Designing a minibinder against a Paenibacillus pentapeptide repeat protein

The target is a pentapeptide repeat-containing protein from Paenibacillus: MAFKAMNQNLALKFELHKKWVETSGQEGEKLRLQEVDFQHYELTGLCLEQSYMTSCNFDNLSLNNMDFHASVLISSTYNDAELVDVDFYKSDLWYAEFSNATLNGVRFARGDFWETDFKRATIIDCNFSASSFSLTDFSSASLINVDISESRFEGVS

The starting design is a 78-residue minibinder: MKKVDIEKIFIKHFSKHDPETVTFRRVARDIMLELLKEYGIKKPSSKIFDEIYDLYLEYKKKYGNGNTYSDNLSDDDN

Predicted complex (target, then binder):
Amino acid sequence: MAFKAMNQNLALKFELHKKWVETSGQEGEKLRLQEVDFQHYELTGLCLEQSYMTSCNFDNLSLNNMDFHASVLISSTYNDAELVDVDFYKSDLWYAEFSNATLNGVRFARGDFWETDFKRATIIDCNFSASSFSLTDFSSASLINVDISESRFEGVS
Amino acid sequence: MKKVDIEKIFIKHFSKHDPETVTFRRVARDIMLELLKEYGIKKPSSKIFDEIYDLYLEYKKKYGNGNTYSDNLSDDDN
Repeated sequence: MAFKAMNQNLALKFELHKKWVETSGQEGEKLRLQEVDFQHYELTGLCLEQSYMTSCNFDNLSLNNMDFHASVLISSTYNDAELVDVDFYKSDLWYAEFSNATLNGVRFARGDFWETDFKRATIIDCNFSASSFSLTDFSSASLINVDISESRFEGVS
Repeated sequence: MKKVDIEKIFIKHFSKHDPETVTFRRVARDIMLELLKEYGIKKPSSKIFDEIYDLYLEYKKKYGNGNTYSDNLSDDDN
């Protein structure tokens, strides 16, 4: 289902990426995007795993059952977004923003959160286990039933 | 002002790791720390990250066992 059609170039990139994932890199092309604003696109059914997306904007979206695992998501934003049952397993979220987001049932395990912004986020039933946190900002965040076992925490010094 | 030469910094840090097991995350973290400490750059630009990523893929291809698409970054669930 689509609210707005992606432009042809972007739609082709997603099509090639899906083929790349399905064939373990034998066909297609890995998704590499910079500074794409996704606020106007329907994301249901897109292959988002194993992507390289820097400075992409997912603000204000409601994301359900989406799979971003093993992705490079540097500086991408999810401010004021609602994420339910989303998977960021083994993802790099350096400088990513989740300010004022609602995160419910999100798998952040084995992630990297260098300077990631979670200010004022509501974080419920999320798994951050075996993750790295450096200069990560949880100011005014609400964390309920959050797993941080085996995680590493580093400050700037 | 110091000029940032990402390739030179990448080569410096790459030699510290086994090319077959090193990850983008590990090399990029070392570079980020140097940019912060030696150059005062807290948040590198997307262009800098793209350059690091391209260099990483090139070195994995040359010295590791990866293909140019480097799907090994994405397949490890264990």

Every structure and binding outcome here is a prediction drawn from a computed model, not a measurement.

The starting design is our first incumbent, the best design so far, on which each mutant is built and against which it is judged. The first mutant combines F24V and K43R. Binder F24, in helix 2, rests on target V72 and I74, while K43, in a loop, lies against target Y95. This variant is predicted to bind less tightly than the incumbent. R43 forms a salt bridge with target E115, but V24 makes no lasting contact, and binder K42 loses its backbone hydrogen bond to Y95. Valine may be too short to reach the hydrophobic patch.

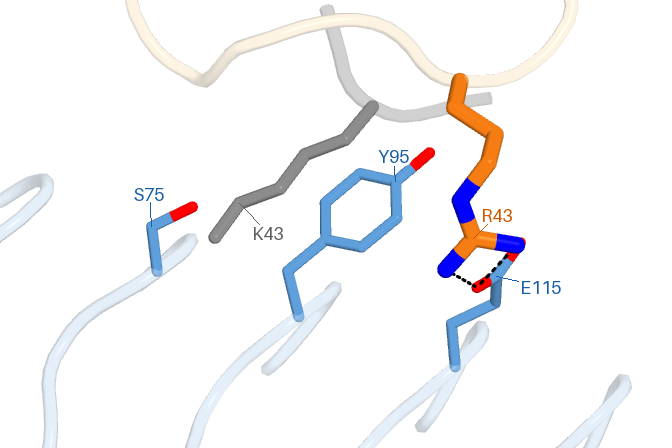
K43R near target Y95 and E115, with the old side chain gray, the new one orange and target residues blue, as in all the close-ups. Throughout, dashed lines are the polar contacts of just the one model drawn; some don't hold up in repeat predictions, and the text doesn't count them.

Next come F24L and Y53E. F24 covers target V72 and I74, and Y53, in helix 3, lies against target R32 and Y52 and hydrogen-bonds to K30. The mutant is classed as strongly affinity-reducing in the prediction. No reliable bound arrangement emerges, so there are no new contacts to read. Glutamate might seem a good partner for the target's lysine and arginine, but the pair removes aromatic rings that probably provide important packing.

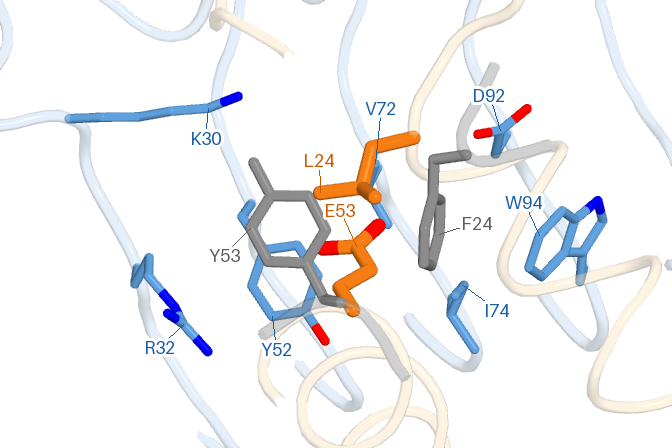
Y53E and F24L overlaid on the incumbent's pose, with target K30, R32, Y52, V72 and I74.

Another mutant pairs K42L with Y53R. The binder's loop residue K42 forms a salt bridge with target E115 and a backbone hydrogen bond to Y95, and Y53 sits by target K30, R32 and Y52. The predicted effect is very unfavorable, and the model cannot place the binder with confidence. Leucine cannot keep the salt bridge, and arginine would bring positive charge to an already positive patch. Either could be responsible.

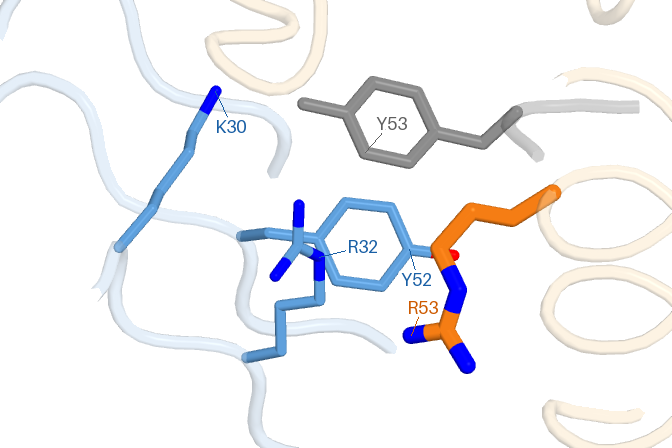
Y53R with target K30, R32 and Y52.

Y53D and D77I change that same tyrosine and a residue in the binder's tail that has no steady partner. The result is expected to be a much weaker binder, again with an uncertain pose. Mutants with either charge at position 53 have now fared badly, which suggests that the ring's packing matters more than charge pairing, although each carried a second substitution.

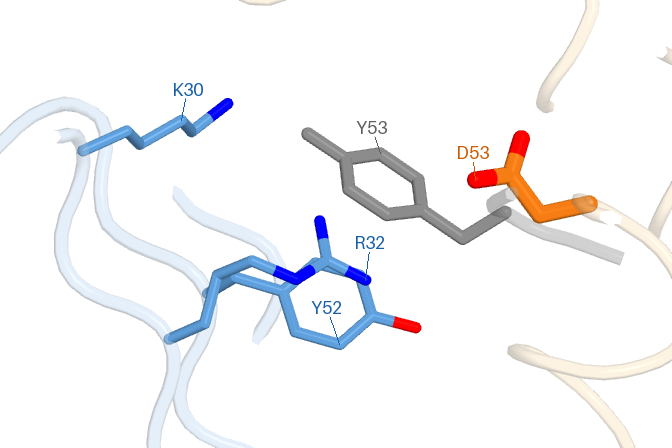
Y53D with target K30, R32 and Y52.

L36Y and F49N come next. Binder L36, in helix 2, has no regular contact, whereas F49, in helix 3, nestles against target I74, W94 and Y95 and makes a backbone hydrogen bond to Y52. The model suggests looser binding than the incumbent's. N49 keeps the hydrogen bond but none of the packing, and Y36 only grazes target W114 and E115. New salt bridges, from binder K43 to target E97 and binder D75 to target K90, apparently cannot make up for the lost hydrophobic contact.

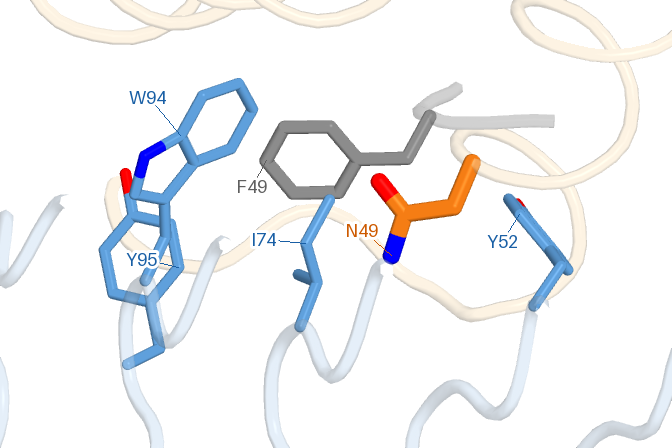
F49N with target Y52, I74, W94 and Y95.

The following mutant carries R29N and P44T. Binder R29, in helix 2, forms a salt bridge with target D112, leans on W114 and hydrogen-bonds to S132 and S134. The loop residue P44 rests on target Y95. The computed classification is strongly affinity-reducing, with no trustworthy pose. Asparagine lacks arginine's reach and charge, and replacing proline may loosen the loop, but their effects cannot be separated.

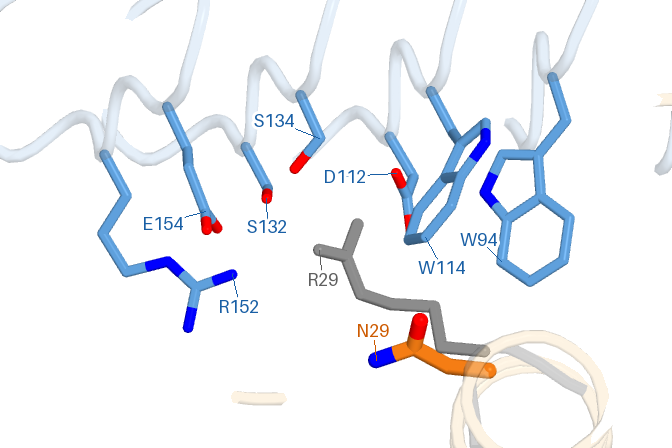
R29N with target W94, D112, W114, S132 and S134.

L36I and S74D alter two binder residues without steady contacts, in helix 2 and the tail. The prediction shows essentially no effect on binding. I36 now meets target W114, D74 brushes K90, and binder N72 hydrogen-bonds to the K90 backbone. Meanwhile binder K42 lets go of target Y95 and E115. The gains and losses may simply cancel, and the incumbent stays.

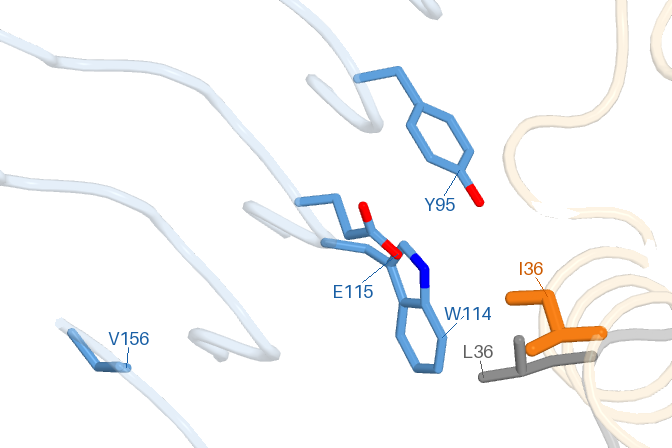
L36I with target Y95, W114 and E115.

R29L and D77Y replace the binder arginine that pairs with target D112 and the unengaged aspartate in the tail. This variant is modelled as a weaker binder. L29 settles on target W94, but the salt bridge and the hydrogen bonds to the serines are gone, and Y77 only skims D112 and S132. Binder R25 also loses its hydrogen bond to the backbone of target R110. Hydrophobic packing seems a poor substitute for arginine's polar contacts here.

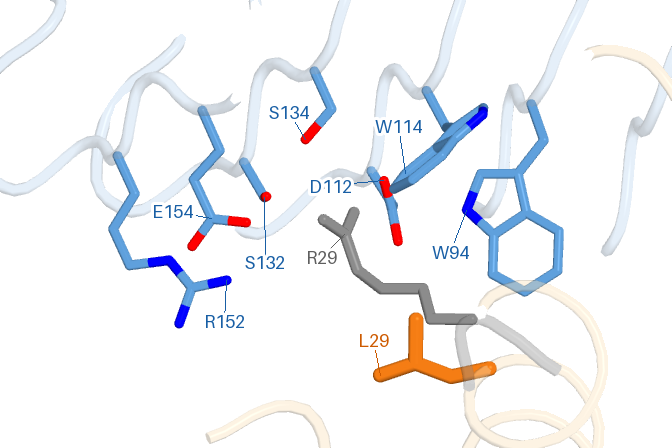
R29L with target W94, D112, W114, S132 and S134.

F24L and M32L put two leucines on helix 2. F24 contacts target V72 and I74, and M32 lies across target W94, Y95 and W114. By the prediction, the mutant binds less tightly than the incumbent. L32 keeps the tryptophans but loses Y95, and L24 hardly reaches V72. Like valine before it, leucine appears to cover less of the target than a ring at position 24, though M32L may share the blame.

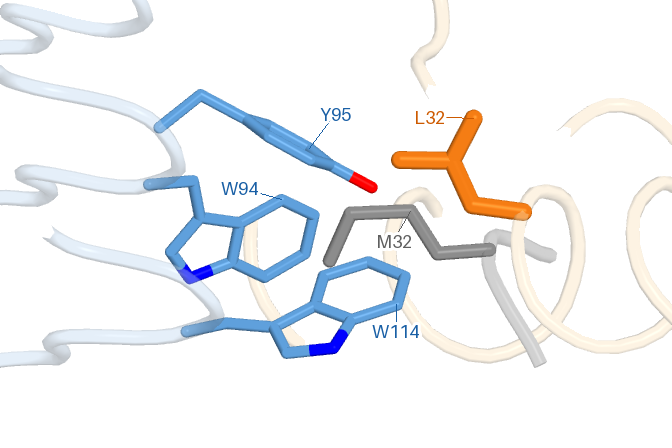
M32L with target W94, Y95 and W114.

R25I and R29E also change helix 2. Binder R25 forms a salt bridge with target D92, lies against W94 and hydrogen-bonds to the backbone of K90, S91 and R110, while R29 pairs with target D112. The mutant is predicted to be affinity-reducing. I25 packs against target V72, D92 and W94, and E29 against W94, but neither arginine's salt bridge survives. This acidic stretch of the target probably prefers positive partners.

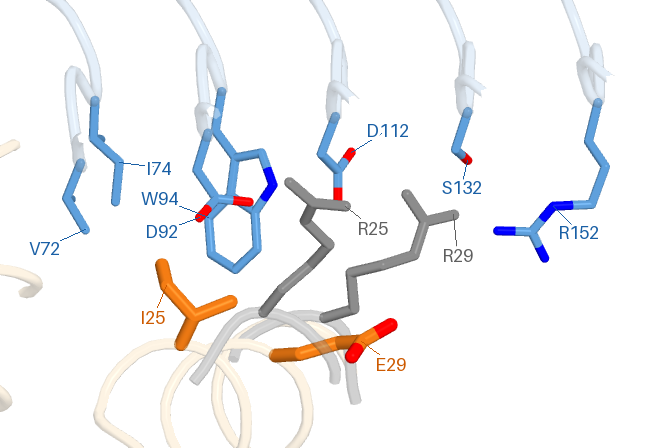
R25I and R29E with target V72, D92, W94 and D112.

F49E and D77S replace the binder ring that sits among target I74, W94 and Y95, along with the free tail aspartate. The computed effect is very unfavorable, and no dependable pose is found. A likely reason is the cost of burying a carboxylate among nonpolar side chains, which would fit the milder loss in the mutant with neutral asparagine here.

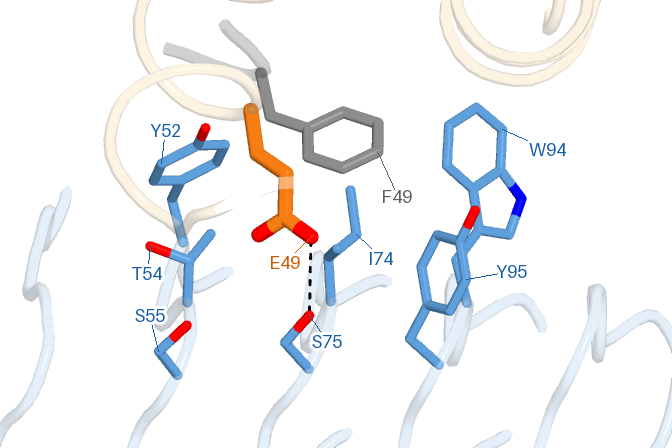
F49E with target Y52, I74, W94 and Y95.

The next mutant combines F24Y and K43R, changing the binder residue on target V72 and I74 and the one on target Y95. It is predicted to be a stronger binder and becomes the incumbent. Y24 contacts target Y52 and V72. R43 stays against Y95, hydrogen-bonds to its backbone and adds a salt bridge to E115. The very first mutant also had K43R and differs only in having valine at 24, so tyrosine is clearly preferred to valine, probably for its reach. How much R43 adds remains open.

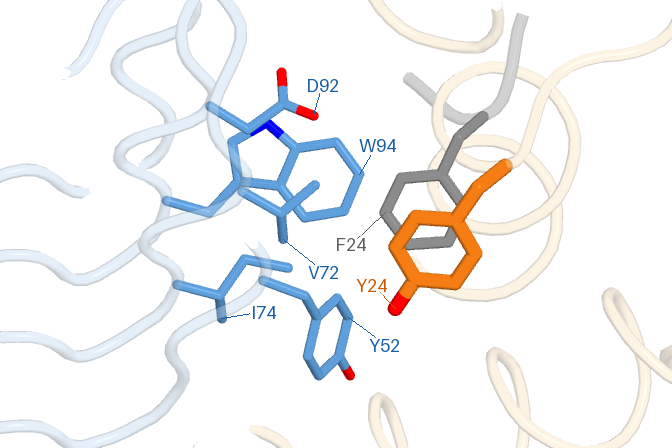
F24Y with target Y52, V72 and I74.

On this new background come Y24F and K60R. Binder Y24 touches target Y52 and V72, and K60, in helix 3, has no steady partner. The mutant is expected to bind far less tightly. Neither F24 nor R60 holds a contact, and binder D50 loses its packing against target Q34. The tyrosine hydroxyl may help seat the ring, but no hydrogen bond from it is seen, and K60R could also contribute.

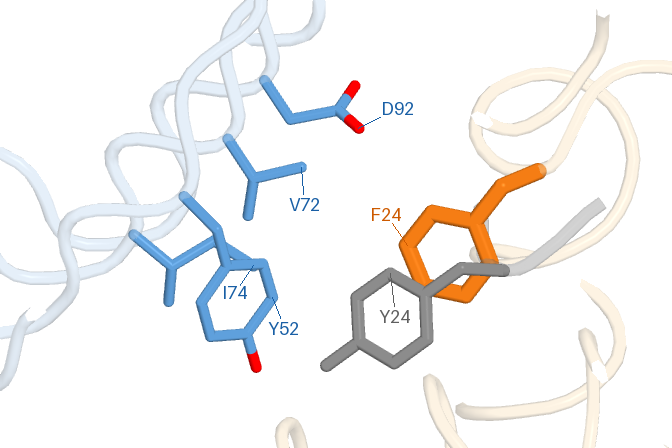
Y24F with target Y52, V72 and I74.

A28S and Y69F follow. Binder A28, in helix 2, sits against target W94, and Y69, in the tail, against target W20, S24 and G25. The model classes the mutant as affinity-reducing. Yet S28 still meets W94, and F69 keeps the tyrosine's partners and adds Q50, so the contacts do not explain the loss. A polar serine may be less comfortable against the tryptophan.

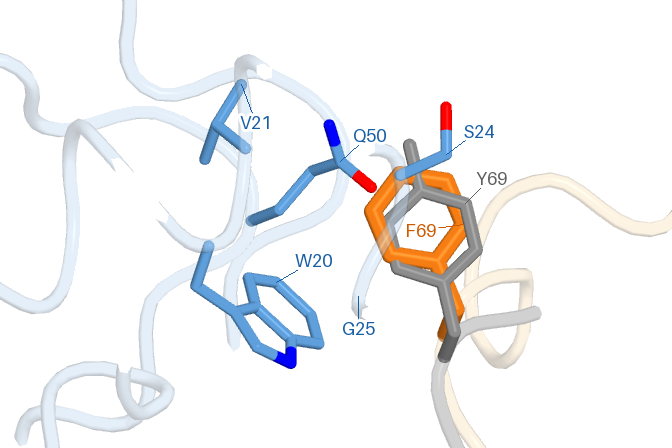
Y69F with target W20, S24, G25 and Q50.

F49Y and Y53L change two rings on helix 3. F49 lies against target I74, W94 and Y95, and Y53 against target R32 and Y52. The pair is predicted to be very unfavorable, and the binder's placement becomes uncertain. Leucine may be no better a stand-in for Y53 than the charged residues were, or the site around position 49 may not accept a hydroxyl.

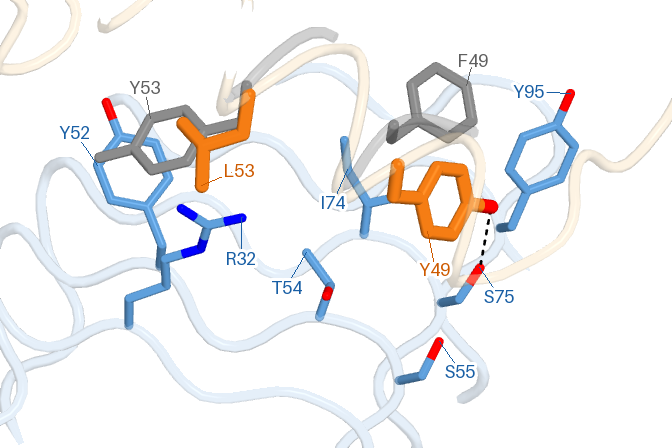
F49Y and Y53L with target R32, Y52, I74 and Y95.

Then come M32R and T68I. In the incumbent, binder M32 rests on target W94 and W114, and T68, in the tail, has no regular contact. This variant is a stronger binder in the model and takes over as the incumbent. The binder's new R32 keeps both tryptophans and adds a salt bridge to target D112. I68 lightly touches target W20 and K30, and binder D75 pairs with target K90, while binder L33 leaves W114. Arginine plausibly suits the site because it can lie along aromatic rings and still reach an acid, though I68 may contribute too.

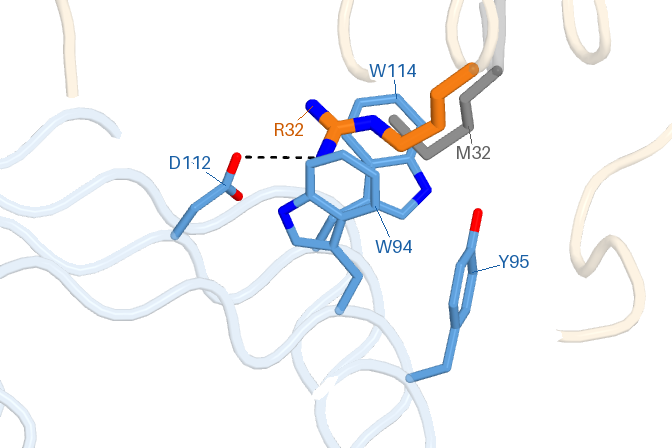
M32R with target W94, D112 and W114.

Y69V and D75L both alter the binder's tail. Y69 now contacts target W20, S24, G25 and Q50, and D75 forms a salt bridge with target K90. The mutant is predicted to bind less tightly than the incumbent. V69 retains only W20 and S24, and L75 merely brushes K90 and R110. Binder I68 moves onto W20, but that probably does not offset the smaller side chain and the missing charge pair.

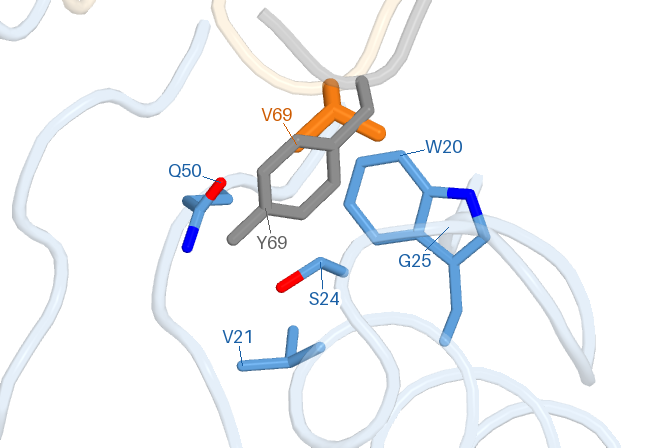
Y69V with target W20, S24, G25 and Q50.

I31V and S70L change a helix 2 residue and a tail residue, neither in steady contact with the target. The prediction classes this mutant as affinity-enhancing, and it becomes the incumbent. The new side chains make no lasting contact either. However, binder Y69 gains a backbone hydrogen bond to target Q50, and binder N72 hydrogen-bonds to target D92 and the K90 backbone. The effect looks indirect, perhaps through a better-seated tail, and cannot be assigned to either substitution.

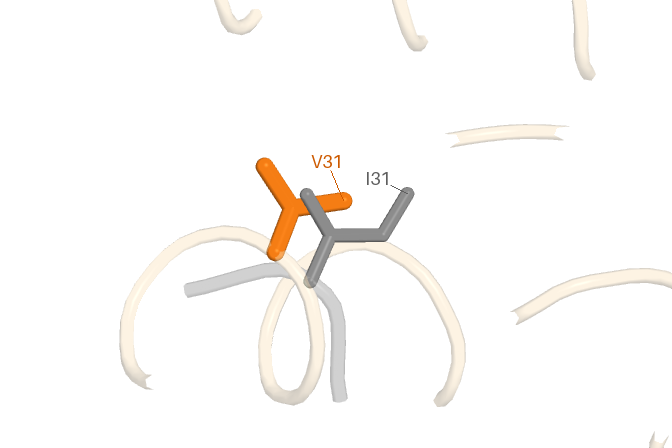
I31V, with no target residue close enough to be drawn.

That mutant is the best design overall. It carries F24Y, I31V, M32R, K43R, T68I and S70L, has a confidently modelled interface and is predicted to bind far better than the starting design: MKKVDIEKIFIKHFSKHDPETVTYRRVARDVRLELLKEYGIKRPSSKIFDEIYDLYLEYKKKYGNGNIYLDNLSDDDN

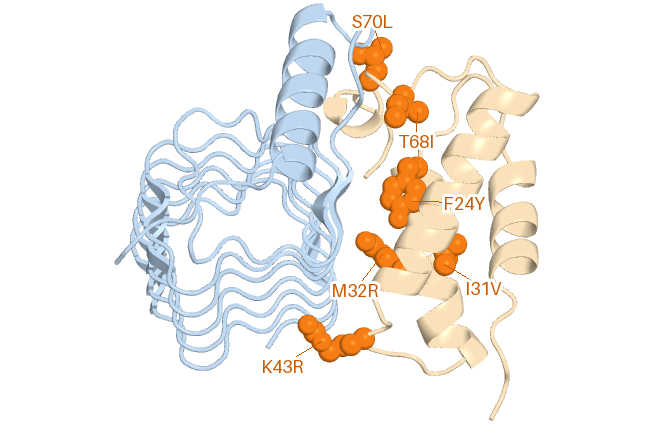
The final complex, with the target pale blue, the binder pale orange and side chains that differ from the start as orange spheres.

Against this target, the predictions favor an aromatic core with well-placed charges around it. The binder does best with tyrosine at 24 against target Y52 and V72, phenylalanine at 49 against target I74, W94 and Y95, and tyrosine at 53 against target R32 and Y52. Arginines at binder positions 25, 29 and 32 suit the strip formed by target D92, W94, D112 and W114, with alanine at 28 close against W94. Binder R43 and P44 cover target Y95. In the tail, the favored design keeps Y69 on target W20 and D75 paired with target K90.

The predictions argue against aliphatic residues at binder position 24, polar ones at 49, replacing Y53, removing the positive charges at 25 and 29, and shrinking Y69 while giving up D75. Because every mutant carried two substitutions, these preferences are inferred from patterns, and are firmest where several mutants agree.